A protein surface that mixes small nonpolar side chains with charged ones poses a chemical problem: a binder must cover the greasy parts closely without stranding a charge away from water or from a partner. The largely helical site considered here, on a DNA-packaging protein from Bacillota, is such a surface, and the binder is a nanobody. All structures and binding effects described below are computed predictions rather than measurements.

Target sequence: MMLELVRKALRVDGPDHDEEIQGLIAAARADLALSGVALEKAQSDDDPLIERAIITYCRAEFDYADQATDKLRQSYEMLKRHLTLSEEYRGGSS

Starting nanobody: QVQLVETGGGLVQPGGSLRLSCTASGFISKFTVMTWYRQAPGKQRELVAVIYGPGNKTNYTDSVRGRFTISRDNTKNMVYLQMNSLKPEDTAVYYCNVFGDDSWGQGTQVTVSS

Predicted structure:
Amino acid sequence: MMLELVRKALRVDGPDHDEEIQGLIAAARADLALSGVALEKAQSDDDPLIERAIITYCRAEFDYADQATDKLRQSYEMLKRHLTLSEEYRGGSS
Amino acid sequence: QVQLVETGGGLVQPGGSLRLSCTASGFISKFTVMTWYRQAPGKQRELVAVIYGPGNKTNYTDSVRGRFTISRDNTKNMVYLQMNSLKPEDTAVYYCNVFGDDSWGQGTQVTVSS
């Protein structure tokens, strides 16, 4: 489940930040979709690259006092670019 | 499940403006990602605008950037789409939704025609 994965990556215990974390997960998926990732792929729960993108986005945005924030944002942008250029992940015609 | 009702559509000439409203029937968290989509006849529904969480960051598809503004009023459970410099290609049924939700309201028709 994506929420539990992100909680672990953020080192957050328990459900106290769940609304915020779910909001960040949705924000990452929406950003991927607006950038050209197929909507169905952006909403995937079982794709390792989508999981990595969501986790990286959430790490960058959840603790904006983190000294690694710029690197995390850069990593997210690089992964997003990879996804949008990949035939498997691009939004198709239809 | 929160129900969303879109209003504010109408007939307008090219270059005109409309403001769409989206009213929620239940609680919408400030962390909820709210969206506007549109669907033109014979085309698939496309994501148009997004407003993210409590920071109110926004993003737009390229075809509307600089012309459309999404905003929200969490105290009224409202989301808006201000549409300026309208073009015939903006003609569509517009829908608001929580990002990721697969249930849709009736939408509101926007028609841009001279």

Residues are numbered sequentially along each chain, not by an antibody convention. At the outset, the binder's CDR1 places Phe31 against the target's Glu19 and Glu20, and Val33 against Ala26 and Ala27. CDR2 and framework Leu47 cover the stretch from Ala27 to Leu34 of the target, while binder Lys57 pairs with target Glu61. Phe99 in CDR3 rests on the target's Ala26, Arg29, Ala30 and Leu39. Every mutation is in the binder, and each variant is compared with the parent, the best design up to that point.

The predicted effect of T32Y+P54A is neutral, so the parent stays. Neither position, one in CDR1 and one in CDR2, holds a lasting contact with the target before or after mutation, which may explain the tolerance.

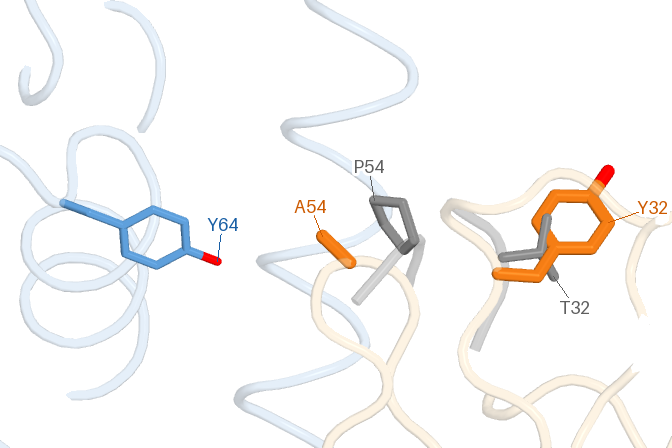
T32Y+P54A is shown with target Tyr64, with old side chains in gray, new ones in orange and target residues in blue. In every panel, a dashed line is a polar contact in that particular model; the text follows the consensus of the predictions, so the two can differ.

Y52F+G100Q has a positive predicted effect and becomes the parent. In CDR2, Tyr52 touches target Ala27, whereas Phe52 also covers Gly23 and Leu24. A ring without a hydroxyl plausibly suits this nonpolar patch. Gln100 in CDR3 only brushes the target's Ala26, Arg29 and Gln43, and binder Lys57 now lies near the like-charged target Arg73. The gain cannot be assigned to either mutation alone.

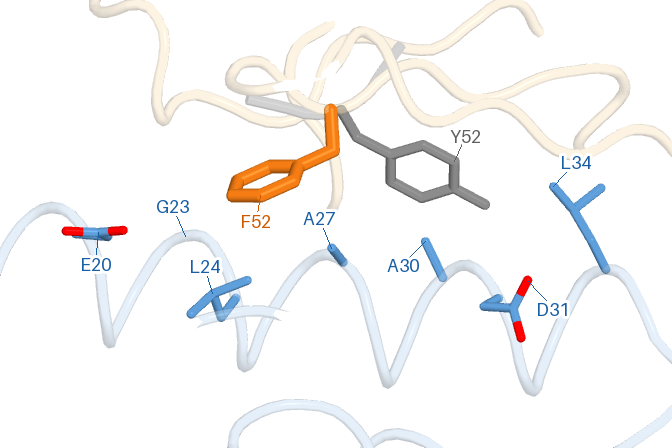
Y52F is shown with target Gly23, Leu24, Ala27 and nearby residues.

For N59T the predicted effect is negative. The parent's Asn59, in CDR2, hydrogen-bonds to target Asp31 and leans on Leu34. Threonine keeps the Leu34 contact but loses the bond, perhaps because its hydroxyl has less reach than the asparagine amide.

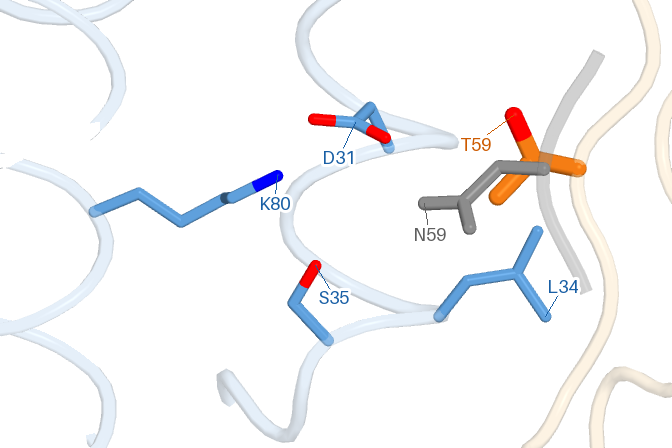
N59T is shown with target Asp31, Leu34, Ser35 and Lys80.

V33A+P54S gives a strongly negative predicted effect. No reliable pose emerges, so the new contacts are unknown. Alanine may be too small to replace valine against the target's Ala26 and Ala27, though a contribution from Ser54 cannot be excluded.

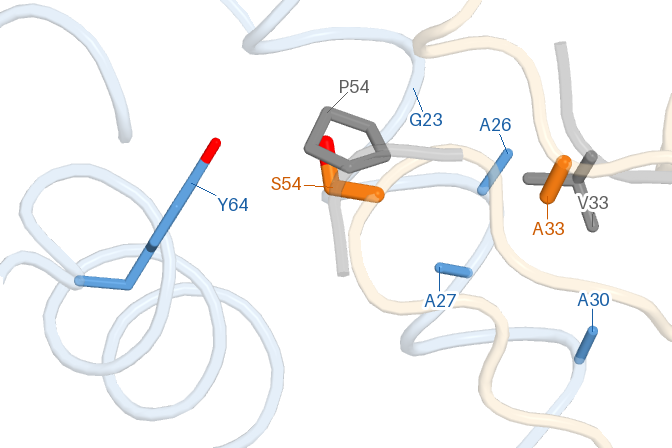
V33A+P54S is shown with target Ala26, Ala27, Tyr64 and nearby residues.

With N59R+F99E, the predicted effect is negative. Arg59 forms a salt bridge with target Asp31, but leaves Leu34 and approaches the positive Lys80. Glu99 retains only target Ala26 from the patch that phenylalanine covers, and a carboxylate is a poor match for nonpolar surface. Some packing appears elsewhere, but binder Phe52 loses Gly23 and Leu24, and the salt bridge from Lys57 to target Glu61 breaks.

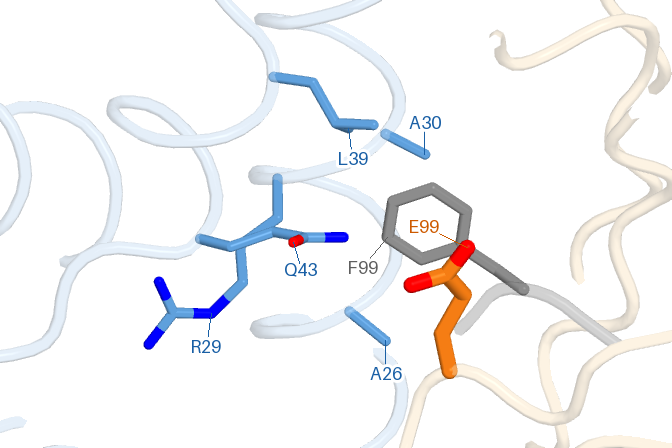
F99E is shown with target Ala26, Arg29, Ala30, Leu39 and Gln43.

The predicted effect of V33Y+F99I is strongly negative, and the variant cannot be placed on the target with confidence. Tyrosine might crowd the target alanines that valine fits against, while isoleucine removes a broad ring. These remain conjectures without a dependable pose.

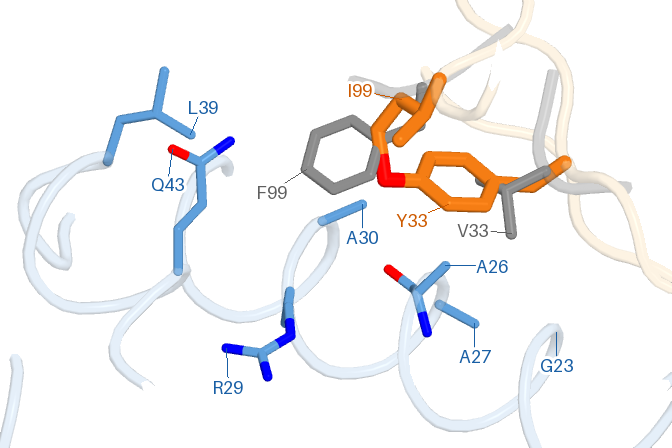
V33Y+F99I, laid onto the parent's pose, is shown with target Ala26, Ala27, Ala30, Leu39 and nearby residues.

V33A+F99L produces a large negative predicted effect. The binder shifts: Ala33 keeps only target Ala27, and Leu99 meets Glu19 instead of the patch around Ala30. Binder Ser29 and Phe31 both lose Glu19. Shrinking two neighboring nonpolar contacts together may leave too little to hold the original orientation.

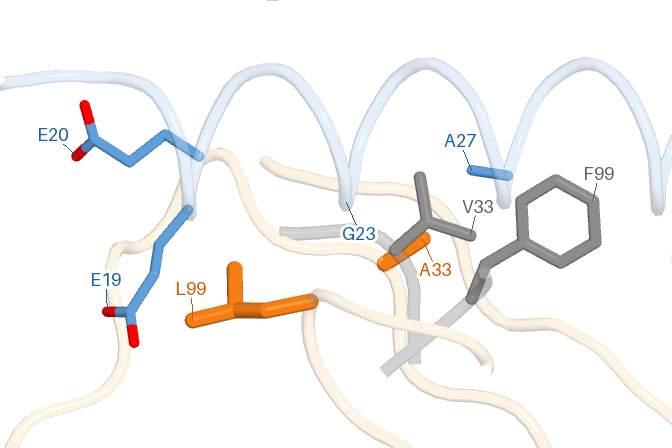
V33A+F99L is shown with target Glu19, Glu20, Gly23 and Ala27, with the parent laid onto the new pose.

F31R is strongly negative in its predicted effect. Arginine might seem a natural partner for the target's Glu19 and Glu20, yet it forms no salt bridge and touches only Glu20. Binder Ser29 loses its hydrogen bond to Glu19, and Phe52 moves off Gly23 and Leu24. Glutamate has a hydrocarbon stem as well as a charge, and a ring appears to use that surface better.

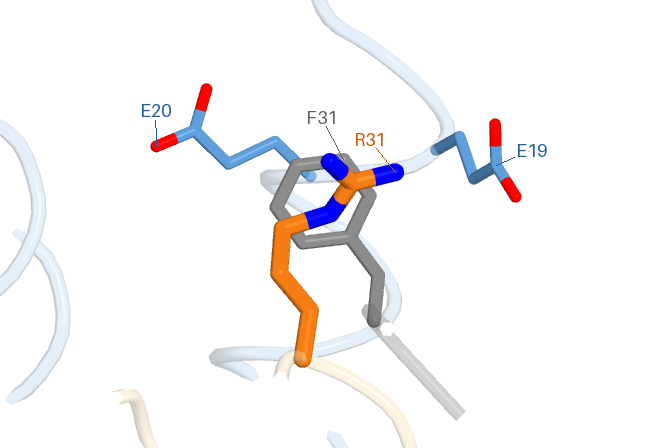
F31R is shown with target Glu19 and Glu20.

For N59K+F99I, the predicted effect is large and negative. Lys59 pairs with target Asp31 but gives up Leu34, and Ile99 covers Ala26, Arg29 and Ala30 but misses Leu39. Despite new packing elsewhere, the binder's Phe52 grip on Gly23 and Leu24 is lost, as is its Lys57 salt bridge. A new ion pair need not compensate for disturbances across an interface.

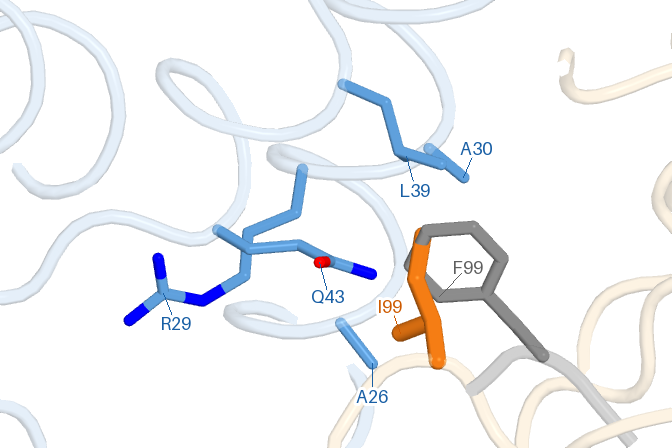
F99I is shown with target Ala26, Arg29, Ala30, Leu39 and Gln43.

N59E has a sharply negative predicted effect. A carboxylate now sits near target Asp31, replacing a hydrogen bond with likely repulsion, and the Leu34 contact disappears. The same Phe52 and Lys57 contacts are lost, suggesting that a mismatch here unsettles much of CDR2.

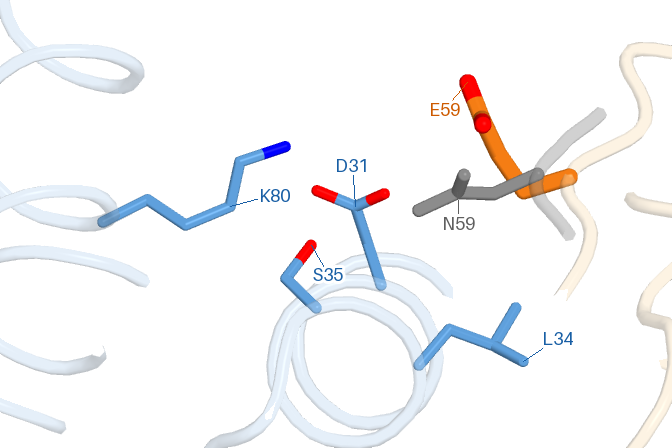
N59E is shown with target Asp31, Leu34, Ser35 and Lys80.

V33Q+G55S yields a strongly negative predicted effect. Gln33 hydrogen-bonds to the backbone of target Gly23 and keeps Ala27, but loses Ala26. Ser55 in CDR2, like the glycine before it, makes no persistent contact. Binder Phe52 trades Gly23 and Leu24 for Asp31, and the Lys57 salt bridge breaks. A longer, polar side chain may fit poorly at position 33, although it is not tested alone.

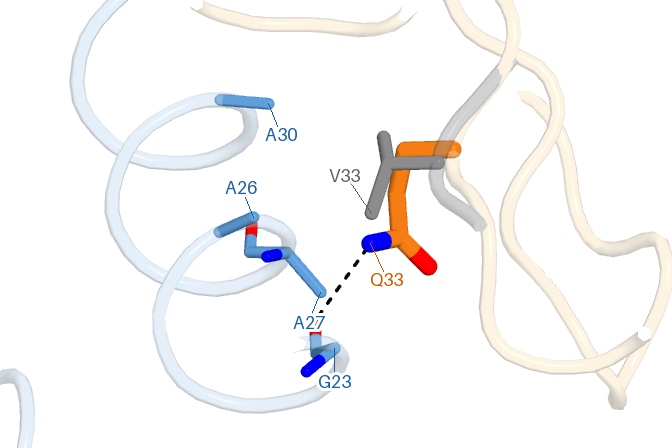
V33Q is shown with target Gly23, Ala26, Ala27 and Ala30.

The predicted effect is negative for F52R+P54A. Arg52 keeps target Ala27 and gains a salt bridge to Glu61, but uncovers Gly23 and Leu24, while Ala54 stays clear of the target. The nonpolar coverage may be worth more than the added charge pair.

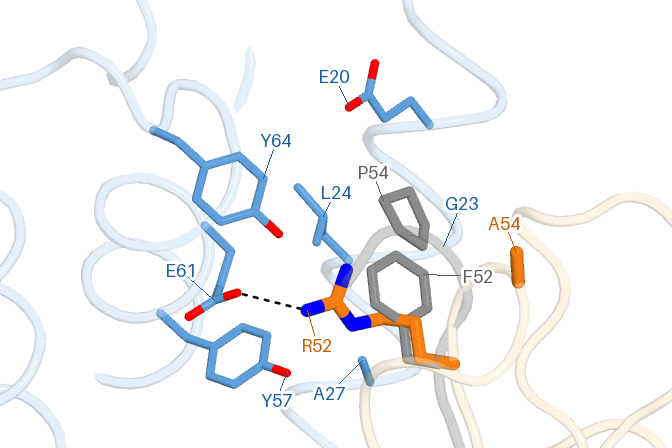
F52R+P54A is shown with target Gly23, Leu24, Ala27, Glu61 and nearby residues.

V50Y brings a positive predicted effect, and this variant is the new parent. Val50 in CDR2 touches the target's Ala30 and Leu34. Tyrosine keeps both, extends over Ala27 and Asp31, and hydrogen-bonds to target Tyr57. The gain belongs to this single mutation, probably through some combination of wider coverage and a satisfied hydroxyl.

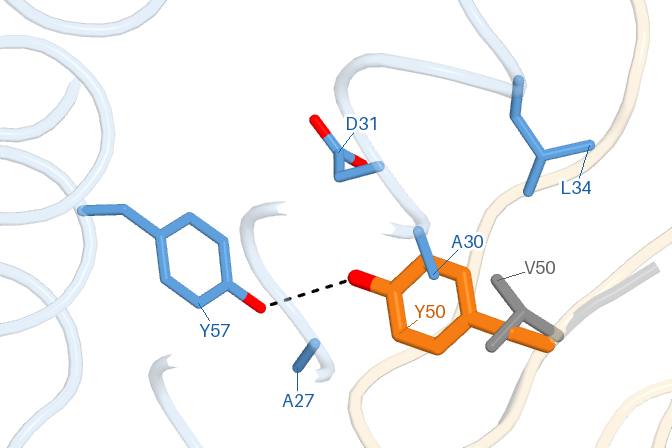
V50Y is shown with target Ala27, Ala30, Asp31, Leu34 and Tyr57.

With F31W+Y50K, the predicted effect is strongly negative. No trustworthy pose is found. Lysine would bring a charge onto the largely nonpolar surface that Tyr50 covers, which could be costly, but the larger ring at binder position 31 is a simultaneous change.

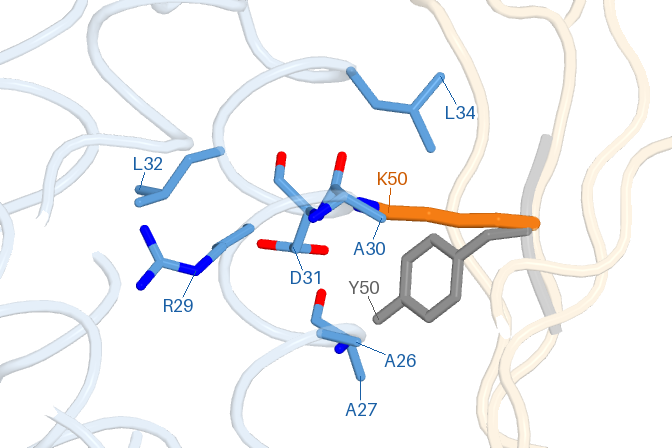
Y50K, laid onto the parent's pose, is shown with target Ala27, Ala30, Asp31, Leu34 and nearby residues.

T32Y by itself has an essentially neutral predicted effect, and the parent is kept. Tyr32 merely grazes target Glu19, while binder Tyr50 and Lys57 lose packing against Ala27 and Glu61, respectively. Added bulk at the rim seems to offer little.

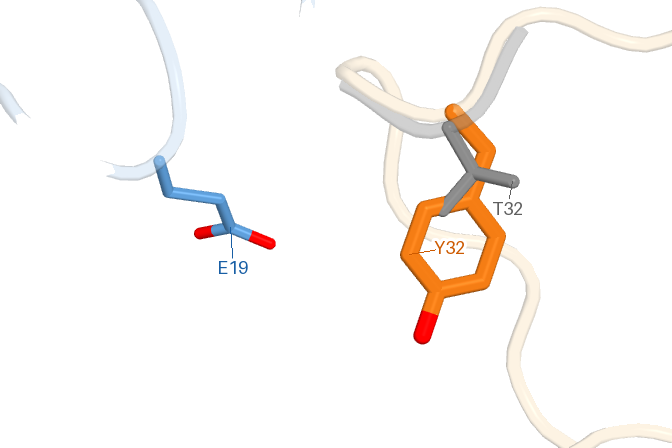
T32Y is shown with target Glu19.

V33I+Y50W has a large negative predicted effect. Ile33 and Trp50 pack against the same target residues as their predecessors, but the hydrogen bond to target Tyr57 is gone. That alone hardly explains so large a penalty. Crowding by two enlarged side chains near target Ala27 is one possibility.

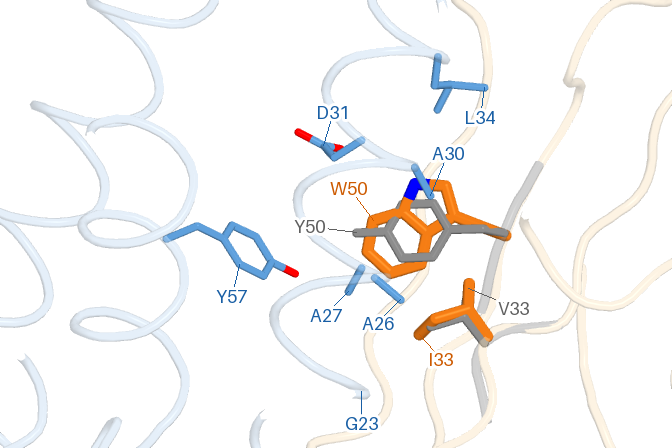
V33I+Y50W is shown with target Ala26, Ala27, Ala30, Tyr57 and nearby residues.

The predicted effect of F31W+Y50T is about neutral, leaving the parent in place. Trp31 covers the target's Glu19 and Glu20 as phenylalanine does. Thr50 retains only Leu34 and loses the bond to target Tyr57. The contacts do not explain why this costs so little. Tryptophan may compensate, and in any case the Tyr57 bond appears dispensable in this combination.

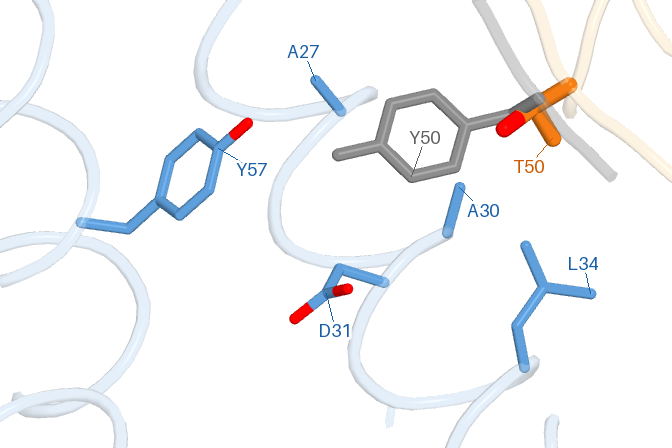
Y50T is shown with target Ala27, Ala30, Asp31, Leu34 and Tyr57.

V33T+Y50L is negative in its predicted effect. Thr33, similar to valine in shape but polar, hydrogen-bonds to the backbone of target Ala27 and loses Ala26. Leu50 keeps the target's Ala30, Asp31 and Leu34, but not Ala27 or Tyr57. Either mutation could account for the decline.

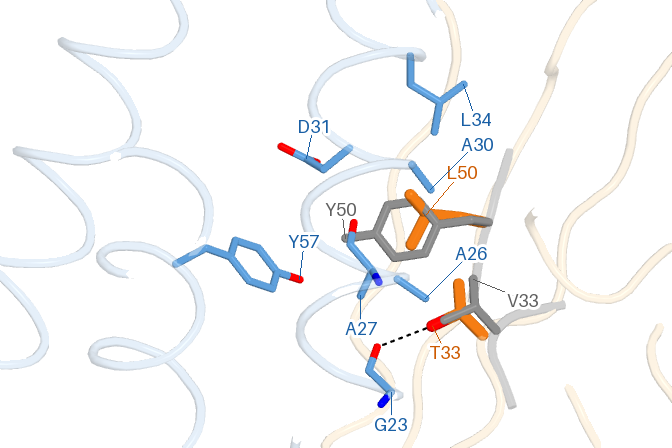
V33T+Y50L is shown with target Ala26, Ala27, Leu34, Tyr57 and nearby residues.

For P54A+G55R the predicted effect is positive, and the variant replaces the parent. Ala54 remains out of contact. Where glycine has no steady partner, Arg55 forms a salt bridge with target Glu20, hydrogen-bonds to the backbone of Glu61 and Phe62, and lies against Tyr64. Arginine's long stem and multiple donors suit such surroundings, although the gain is established only for the pair of mutations.

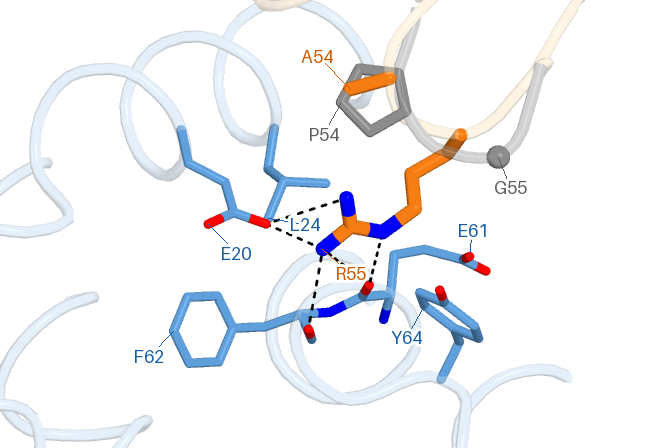
P54A+G55R is shown with target Glu20, Leu24, Glu61, Phe62 and Tyr64.

This variant is the best design overall, carrying V50Y+Y52F+P54A+G55R+G100Q. Its predicted binding is far better than that of the starting nanobody, and its interface is modelled with confidence.

Final nanobody: QVQLVETGGGLVQPGGSLRLSCTASGFISKFTVMTWYRQAPGKQRELVAYIFGARNKTNYTDSVRGRFTISRDNTKNMVYLQMNSLKPEDTAVYYCNVFQDDSWGQGTQVTVSS

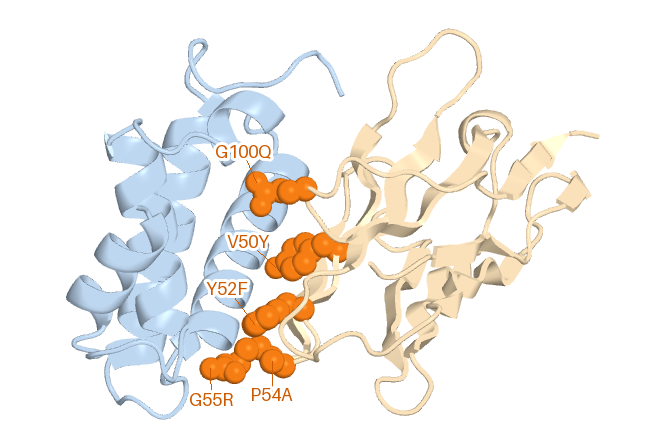
The final complex is shown with the target in pale blue, the binder in pale orange and the side chains that differ from the start as orange spheres.

For this target, the predictions favor close nonpolar coverage of the helix running from Gly23 to Leu34. The binder supplies it with compact Val33 over Ala26 and Ala27, Phe52 over Gly23 and Leu24, Phe99 over Ala30 and Leu39, and Tyr50, which also reaches target Tyr57. Binder position 31 does best with an aromatic ring against Glu19 and Glu20. Around this core, the favored polar partners are neutral Asn59 for the target's Asp31 and Ser35, Lys57 for Glu61, and Arg55 for Glu20 and the nearby backbone. Binder positions 32 and 54 make little contact and seem more permissive.

The predictions argue against putting charge in place of the aromatic rings, and against an acid facing target Asp31. They also discourage replacing Val33 or Phe99, though those positions were only changed alongside others. A new salt bridge looks most promising where it adds to the existing packing without displacing it.